# A helical minibinder against a DUF2383 domain-containing protein

The surface that the binder covers on its target, a DUF2383 domain-containing protein, is mostly helical. An acidic stretch lies beside a patch of small and aliphatic side chains, and loops, including the N-terminal segment, complete the site.

The target sequence is: MTMVTLVGTQARFTDALKDLLELEYDATETYTAAVDRLNDENYKAKLNEFKADHERHIEGIRKLLKASGEEFTDGPSGKQVLMIGRVAIAKLIGDASILKAMLAAEEDTNTAYERMLNHEDRPSSADDFIKNAREDERRHKKWLEETTA

The 72-residue minibinder starts as: MIDFDKLSEKELYEVLLKVLGSKDAAEAFDVLVEARKQVINGNPSKEWKKAYRQLKLVMVVYEIREEDEANQ

This is the structural model for those sequences.
């Protein structure tokens, strides 16, 4: 059983956004590790495209948090926690296995954005961003599913 | 799919050994065990949440590698 993300379950929308921001920072780190390991140049290009989407989502979340007067982290949480995920990704052998790991990571972001879209406390000012980001995550997941099938 | 929240500490260590190797597993074990405990307590710091997400990624890699070995 895959551990399911808890992002999006927070009662306050802004608290859910803060956790979503951290999930997106983790996603960009994971994409970087995967791209470094991939052999196929077309896969590298595709995952860099997806990584850029996650970077754009980060900027959108930061704008929403600033508009609400909330403080947020400017970059990935960079303390000594652990290059463990990067080490784990490095142990995968073959592009197919790396893409399967990325699909698992995208399941979390897909779940999180679905929850954000349905969040009871979501202000209308966030609607366009959340809807568009969710569609990006659906597109990432679909491509990964089709490519690893 | 393994429910990694329910693994004993011994079972968790065996997973870390398989994925990370002995040196990295030994270095990460205490932090990841504590991260899981912090999440179970329902009030984890941002840093414990990040460590817990790293544990999840290790478990994903473990399952992929187990599948690969079964297909050899």
């Amino acid at each position: 059983m895959t551990m399911v993300t808890l992002v999006g379950t927070q009662a306050r929308f802004t608290d859910a956004l803060k956790d979503l921001l951290e999930l997106e920072y983790d996603a960009t780190e994971t994409y970087t590790a995967a791209v470094d390991r991939l052999n196929d140049e077309n896969y590298k290009a595709k995952l860099n495209e997806f990584k850029a989407d996650h970077e754009r989502h980060i900027e959108g979340i930061r704008k929403l948090l600033k508009a609400s007067g909330e403080e947020f982290t400017d970059g990935p949480s960079g303390k000594q926690v652990l290059m463990i995920g990067r080490v784990a990704i490095a142990k995968l052998i073959g592009d197919a296995s790396i893409l399967k790991a990325m699909l698992a990571a995208e399941e979390d972001t897909n779940t999180a954005y679905e929850r954000m879209l349905n969040h009871e406390d979501r202000p209308s000012s966030a609607d366009d961003f959340i809807k568009n980001a969710r569609e990006d995550e659906r597109r990432h997941k679909k491509w990964l599913e089709e490519t690893t099938a | 799919m393994i429910d990694f929240d329910k693994l004993s500490e011994k079972e968790l260590y065996e997973v870390l050994l398989k994925v990370l190797g002995s040196k990295d597993a030994a270095e990460a074990f205490d932090v990841l065990v504590e991260a899981r405990k912090q999440v179970i307590n329902g009030n984890p710091s941002k840093e414990w949440k990040k460590a817990y997400r790293q544990l999840k990624l290790v478990m994903v890699v473990y399952e992929i590698r187990e599948e690969d070995e079964a297909n050899q």

In the starting design, the binder's third helix runs from the target's acidic D19, E22 and D26, across G85, A88 and I89, to L92, S97 and A101. Its first two helices meet the target around I84, and the two N-termini lie together. All structures and outcomes are computed rather than measured, with each effect inferred by comparing predicted interfaces. Every substitution is in the binder, and each mutant is made from, and judged against, the best design so far.

1. In mutant L57→Q, predicted target binding is diminished. L57, in the binder's third helix, rests against target G85 and I89. Glutamine keeps both contacts and adds a hydrogen bond to the G85 backbone. Burying a polar amide in these nonpolar surroundings probably costs more than the bond returns, and the starting design is retained.

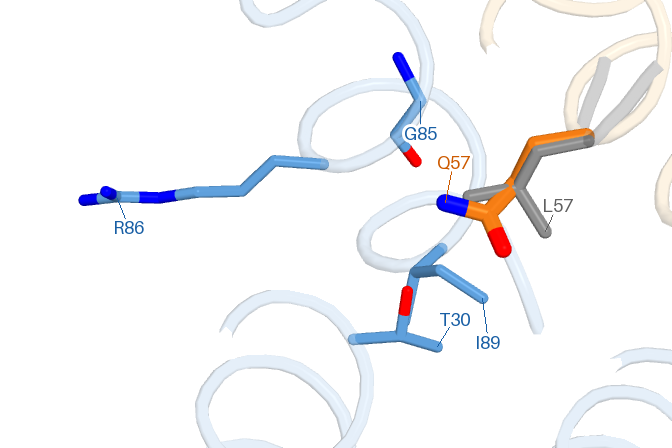
L57→Q beside target T30, G85, R86 and I89, with the old side chain in gray, the new one in orange and target residues in blue. Here and below, any dashes link polar atoms that lie close in one sampled model; only those that persist from model to model count as bonds in the text.

2. For the E47→H variant, predicted affinity rises. This third-helix position is peripheral: glutamate only grazes target K79 and V81, and histidine only V81. Nearby, binder K50 trades a salt bridge with target E29 for one with E22, binder R53 shifts its packing from target E22 to L23, and binder Q54 gains target V81. The benefit may therefore be indirect, or may reflect the removal of negative charge near an acidic surface. E47→H is carried forward.

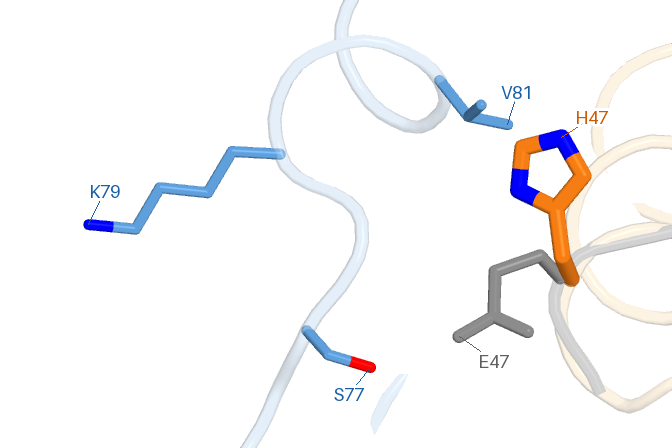
E47→H with target S77, K79 and V81.

3. Variant D24→L has a modelled affinity roughly matched to the best design so far. Aspartate, in the second helix, scarcely reaches target V87, whereas leucine packs against it. Meanwhile, binder L57 exchanges target I89 for T30. The added nonpolar contact brings no clear net benefit, so the binder keeps D24.

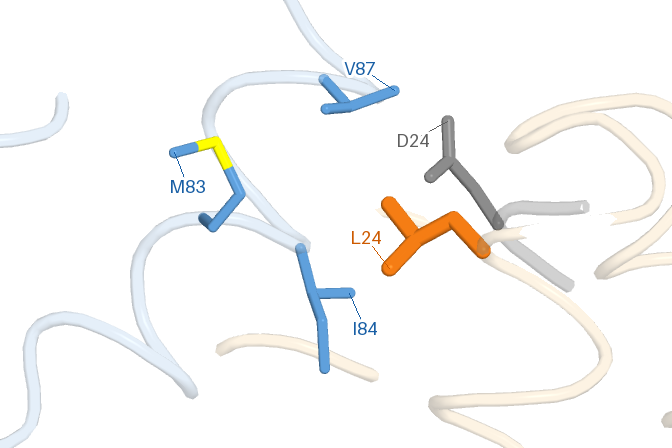
D24→L with target M83, I84 and V87.

4. Computed against the best design so far, K46→R with Q54→G is negative for binding. In the third helix, K46 forms a salt bridge with target E22 and a hydrogen bond with T73, while arginine only brushes E22. Binder Q54 lies against target V81, L82 and I84 and bonds to the G85 backbone, nearly all of which glycine gives up. Glycine also tends to destabilize helices, but this mutant alone cannot apportion the loss.

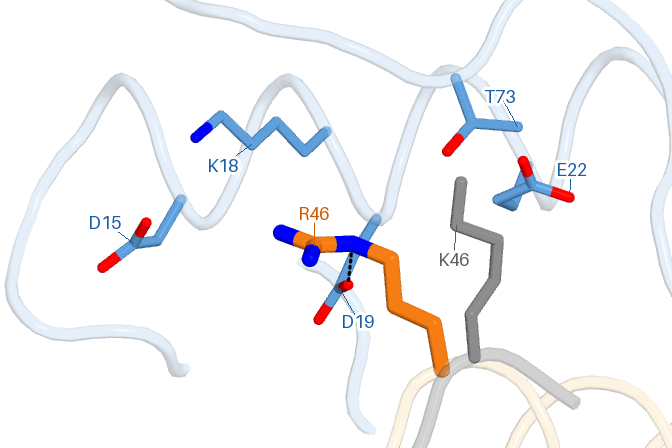
K46→R with target D15, K18, D19, E22 and T73.

5. The predicted verdict on K50→M with D68→E is worsened binding. Binder K50 pairs with target E22 and D26, bonds to the S77 backbone and lies along S77, G78 and L82. Methionine offers packing but none of those polar interactions. Farther along the third helix, glutamate preserves the hydrogen bond from binder D68 to target S97. The lost positive charge is thus the likelier cause, although it is not isolated.

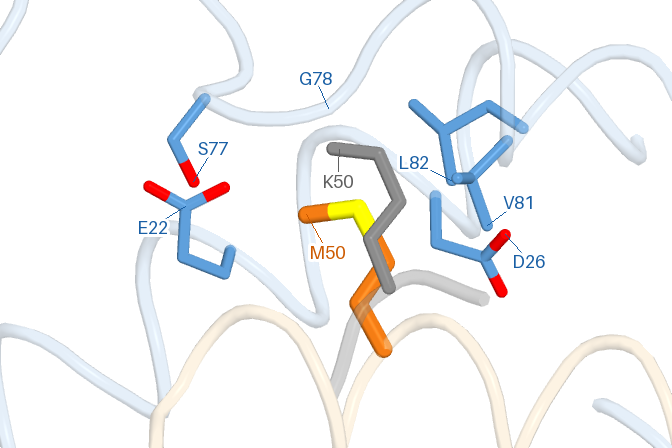
K50→M with target E22, D26, S77, G78, V81 and L82.

6. With I64→K, predicted binding weakens sharply. I64, late in the third helix, nestles among target L92, S97, K100 and A101. The mutant cannot be placed on the target with confidence, so its contacts are unknown. Plausibly, a charged group is poorly tolerated where an aliphatic side chain was packed, especially beside the like charge of target K100.

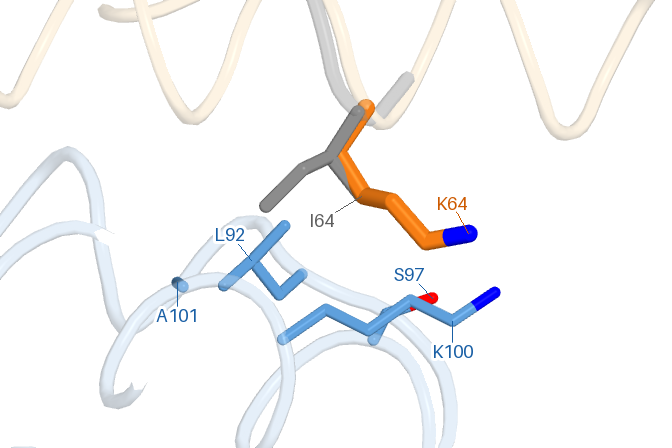
I64→K with target L92, S97, K100 and A101.

7. Mutant L32→F shows diminished target binding in the prediction. Leucine and phenylalanine both contact target I84 from the second helix, so the local contacts do not explain the result. Elsewhere, binder K50 loses its links to target E22 and the S77 backbone and returns to E29, suggesting that the larger ring may shift how the binder sits.

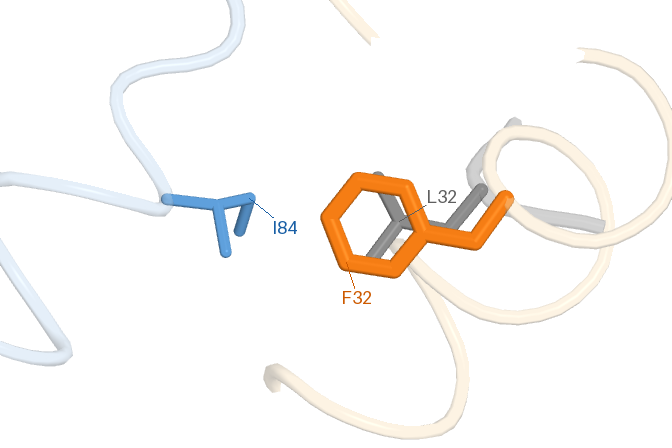
L32→F with target I84.

8. For the variant combining K50→M and L57→F, computed affinity falls steeply. Methionine again forfeits the salt bridges to target E22 and D26. Phenylalanine keeps leucine's contacts with target G85 and I89 and adds T30, A88 and A101, but binder Q54 loses target V81 and L82, and binder V60 loses target A101. The ring may wedge the surfaces apart even as it touches more residues, though its effect cannot be separated from that of the lost lysine.

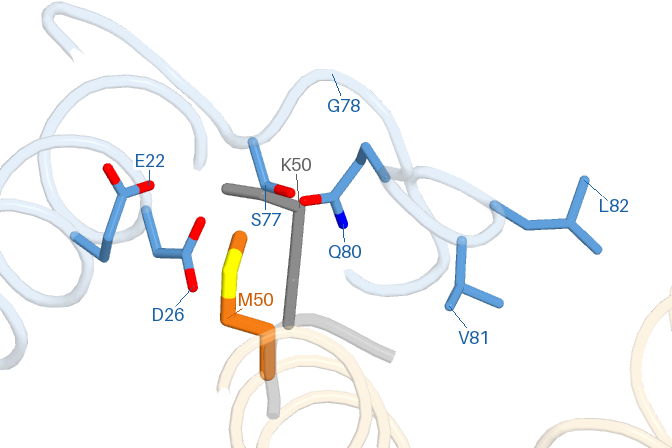
K50→M with target E22, D26, S77, G78, Q80, V81 and L82.

9. Variant I64→Y has greatly decreased predicted affinity. Of the target residues surrounding isoleucine (L92, S97, K100 and A101), tyrosine retains only K100, and new contacts at binder P44 and K50 do not compensate. Taken with the lysine mutant, this suggests a site suited to a compact, nonpolar side chain and intolerant of longer ones with polar tips.

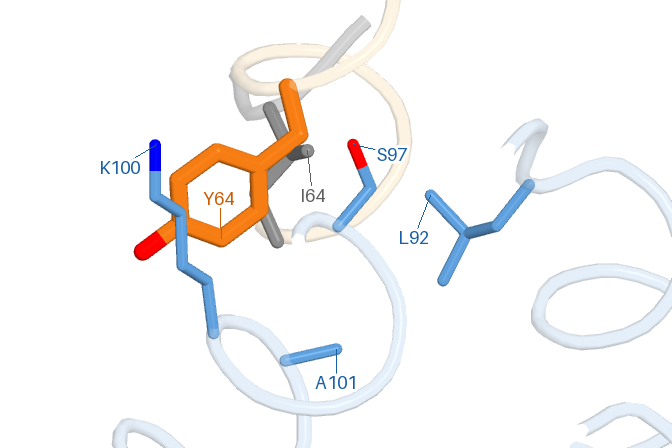
I64→Y with target L92, S97, K100 and A101.

10. The computed outcome of R53→H is strongly negative for binding. From the third helix, R53 lies against target L23 and forms a salt bridge with D26. Histidine, shorter and mostly uncharged, touches D26 without pairing with it. Binder K50 also loses contacts with target S77, G78 and L82, so arginine may both answer the target's charge and help seat its neighbour.

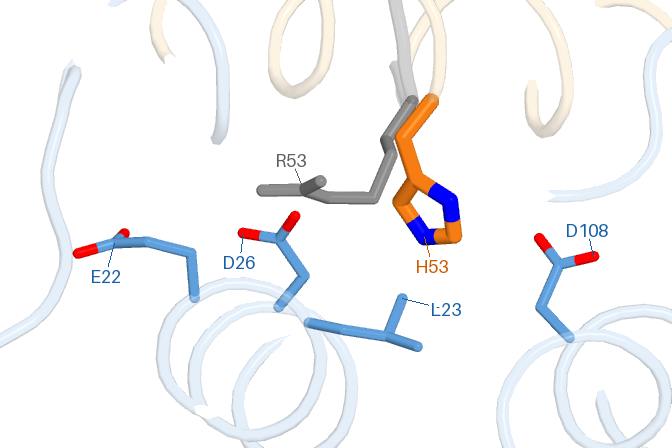
R53→H with target E22, L23, D26 and D108.

11. For Q54→W, the modelled verdict is that binding worsens. Tryptophan keeps target V81 and L82 and reaches D26, E29 and G85, but gives up I84 and the hydrogen bond to the G85 backbone. Binder K50 also comes away from target G78 and L82. A broad ring appears to be a poor exchange for a well-placed amide that leaves room for nearby side chains.

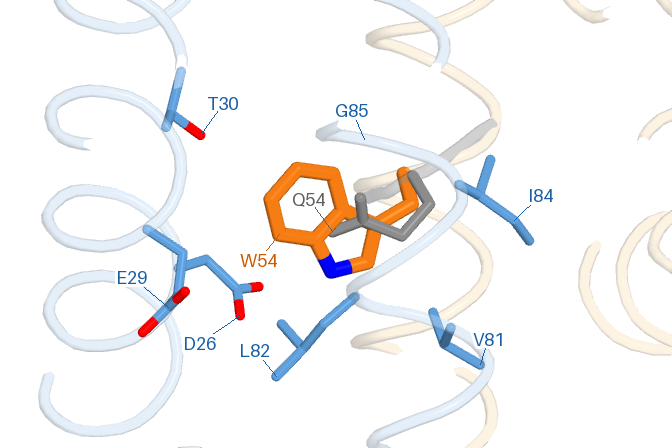
Q54→W with target D26, E29, V81, L82, I84 and G85.

12. With V61→I, binding is expected to weaken. V61, in the third helix, contacts target A88 and L92, and isoleucine adds I89. However, binder V60 loses target A101 and binder I64 loses target L92. The fit here seems close enough that one extra carbon displaces the adjacent packing.

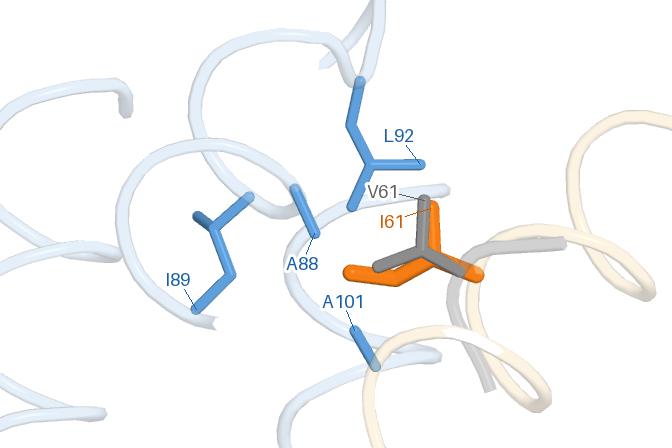
V61→I with target A88, I89, L92 and A101.

13. In the mutant carrying K46→N and K50→R, predicted target binding is diminished. Asparagine hardly reaches target D19 and E22, losing the salt bridge to E22 and the hydrogen bond to T73. Arginine at binder position 50 maintains the salt bridges to target E22 and D26 and adds a further hydrogen bond to S77. The contacts point to position 46 as the source of the loss, but neither substitution is tested alone.

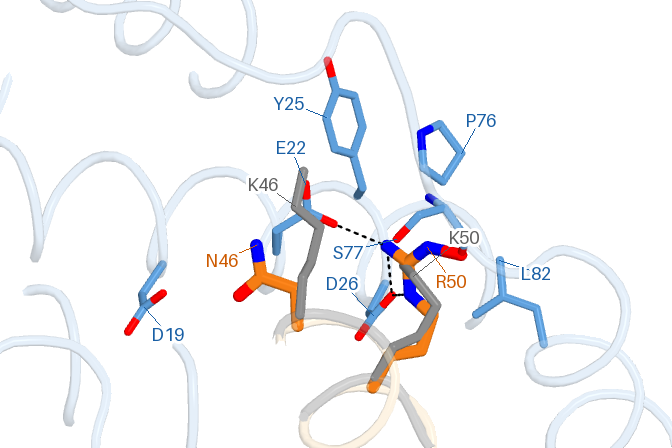
K50→R and K46→N with target D19, E22, D26, P76, S77 and L82.

14. For the R53→K and D68→N variant, expected affinity falls. Lysine retains arginine's contact with target L23 and its salt bridge to D26, and asparagine still bonds to target S97, so the contacts leave the decline unexplained. Arginine's broader hydrogen-bonding group may matter, as may the charge at binder position 68.

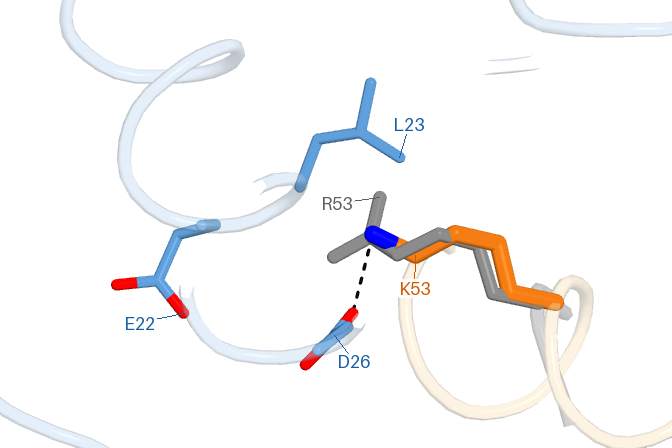
R53→K with target E22, L23 and D26.

15. Variant D5→T with R65→I has increased predicted affinity. In the binder's N-terminal loop, position 5 moves from skimming target M3 to skimming T2. In the third helix, R65 lies against target K91, whereas isoleucine only approaches K91 and L92. Elsewhere, binder M1, L20 and R53 gain contacts with target M3, I84 and E22, respectively. Relief of repulsion from target K91 is one possible reason, but neither substitution can be credited alone. Both join E47→H in the best design so far.

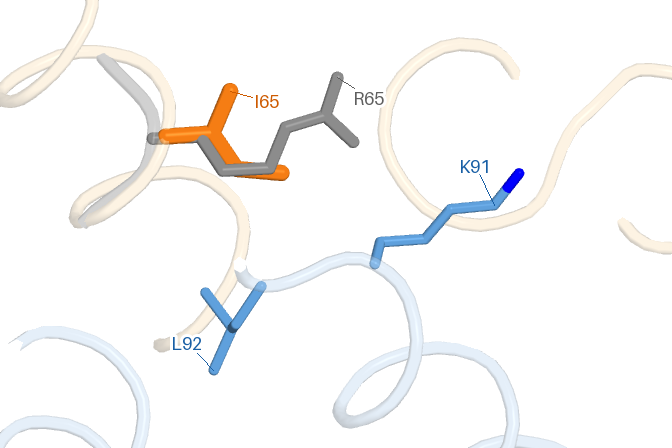
R65→I with target K91 and L92.

16. Computed against this updated design, I2→M with A28→G is negative for binding. Position 2, in the binder's N-terminal loop, has only marginal contact with target M3 in either form. A28, in the second helix, rests on target I84, and glycine largely loses that contact. Removing the methyl group may cost both packing and helix stability, although a contribution from methionine is not excluded.

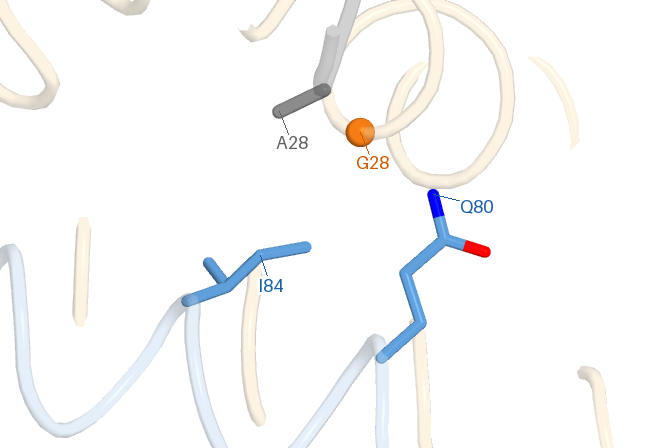
A28→G with target Q80 and I84.

17. The verdict predicted for A28→V with Q54→W is worsened binding. Valine preserves alanine's contact with target I84. Tryptophan again spreads toward target D26 and E29 and loses the bond to the G85 backbone, while binder K46 loses its polar links to target E22 and T73. The result agrees with that for Q54→W alone and says little about valine.

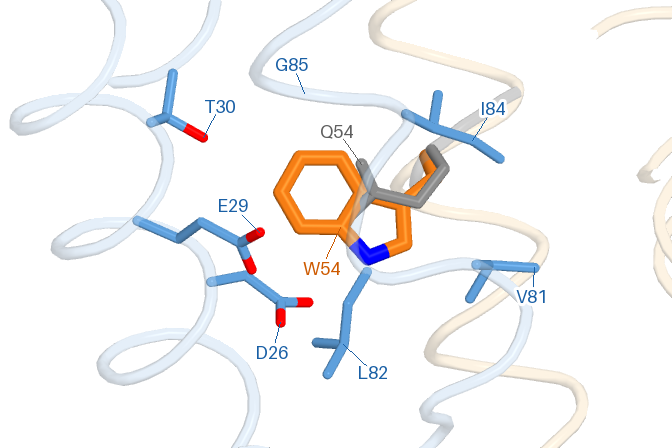
Q54→W with target D26, E29, T30, V81, I84 and G85.

18. With K46→R, modelled binding holds about steady. Arginine leaves lysine's partners, target E22 and T73, for a salt bridge with D19, close to the like charge of target K18. One acidic partner apparently stands in for another, and the substitution is not adopted. This result suggests that Q54→G drives the loss in mutant 4, although the background design differs.

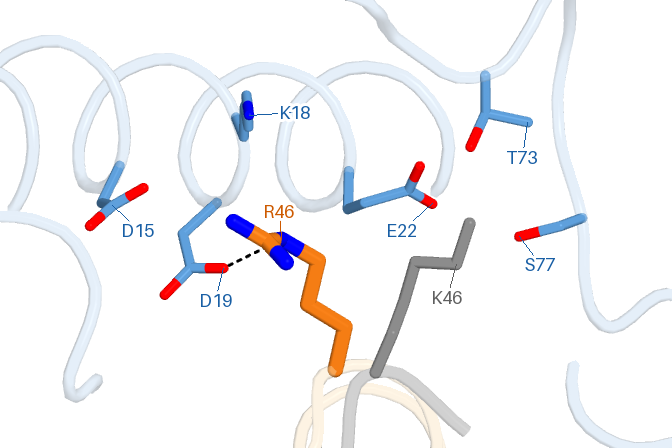
K46→R with target K18, D19, E22, T73 and S77.

The best design overall carries D5→T, E47→H and R65→I. Its interface is modelled with confidence, and it is predicted to bind far better than the starting design.

Its sequence is: MIDFTKLSEKELYEVLLKVLGSKDAAEAFDVLVEARKQVINGNPSKHWKKAYRQLKLVMVVYEIIEEDEANQ

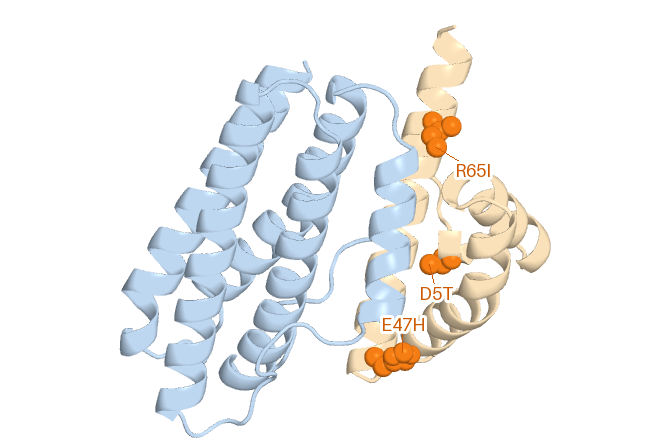
The final complex, with the target in pale blue, the binder in pale orange and the side chains that differ from the start as orange spheres.

Against this target, the predictions favor a binder whose third helix carries the interface with two kinds of chemistry. Facing target D19, E22 and D26, they favor long, positively charged side chains: lysine or arginine at binder position 46, lysine at 50 and, most clearly, arginine at 53. Facing the nonpolar patch from target G85 to A104, they favor aliphatic side chains of closely matched size, namely binder L57, V61 and especially I64. Between these regions, binder Q54 supplies packing and a hydrogen bond to the target backbone, while binder A28 and L32 support the interface at target I84.

The predictions disfavor removing positive charge opposite the acidic stretch, placing polar or larger side chains on the nonpolar patch, and introducing aromatic rings at binder positions 32, 54 or 64. Glycine at helical contact positions also appears unfavorable, though it is seen only in double mutants. The predicted gains come from the margins of the interface, with H47 and the T5 and I65 pair, which leave the binder's central side chains unchanged.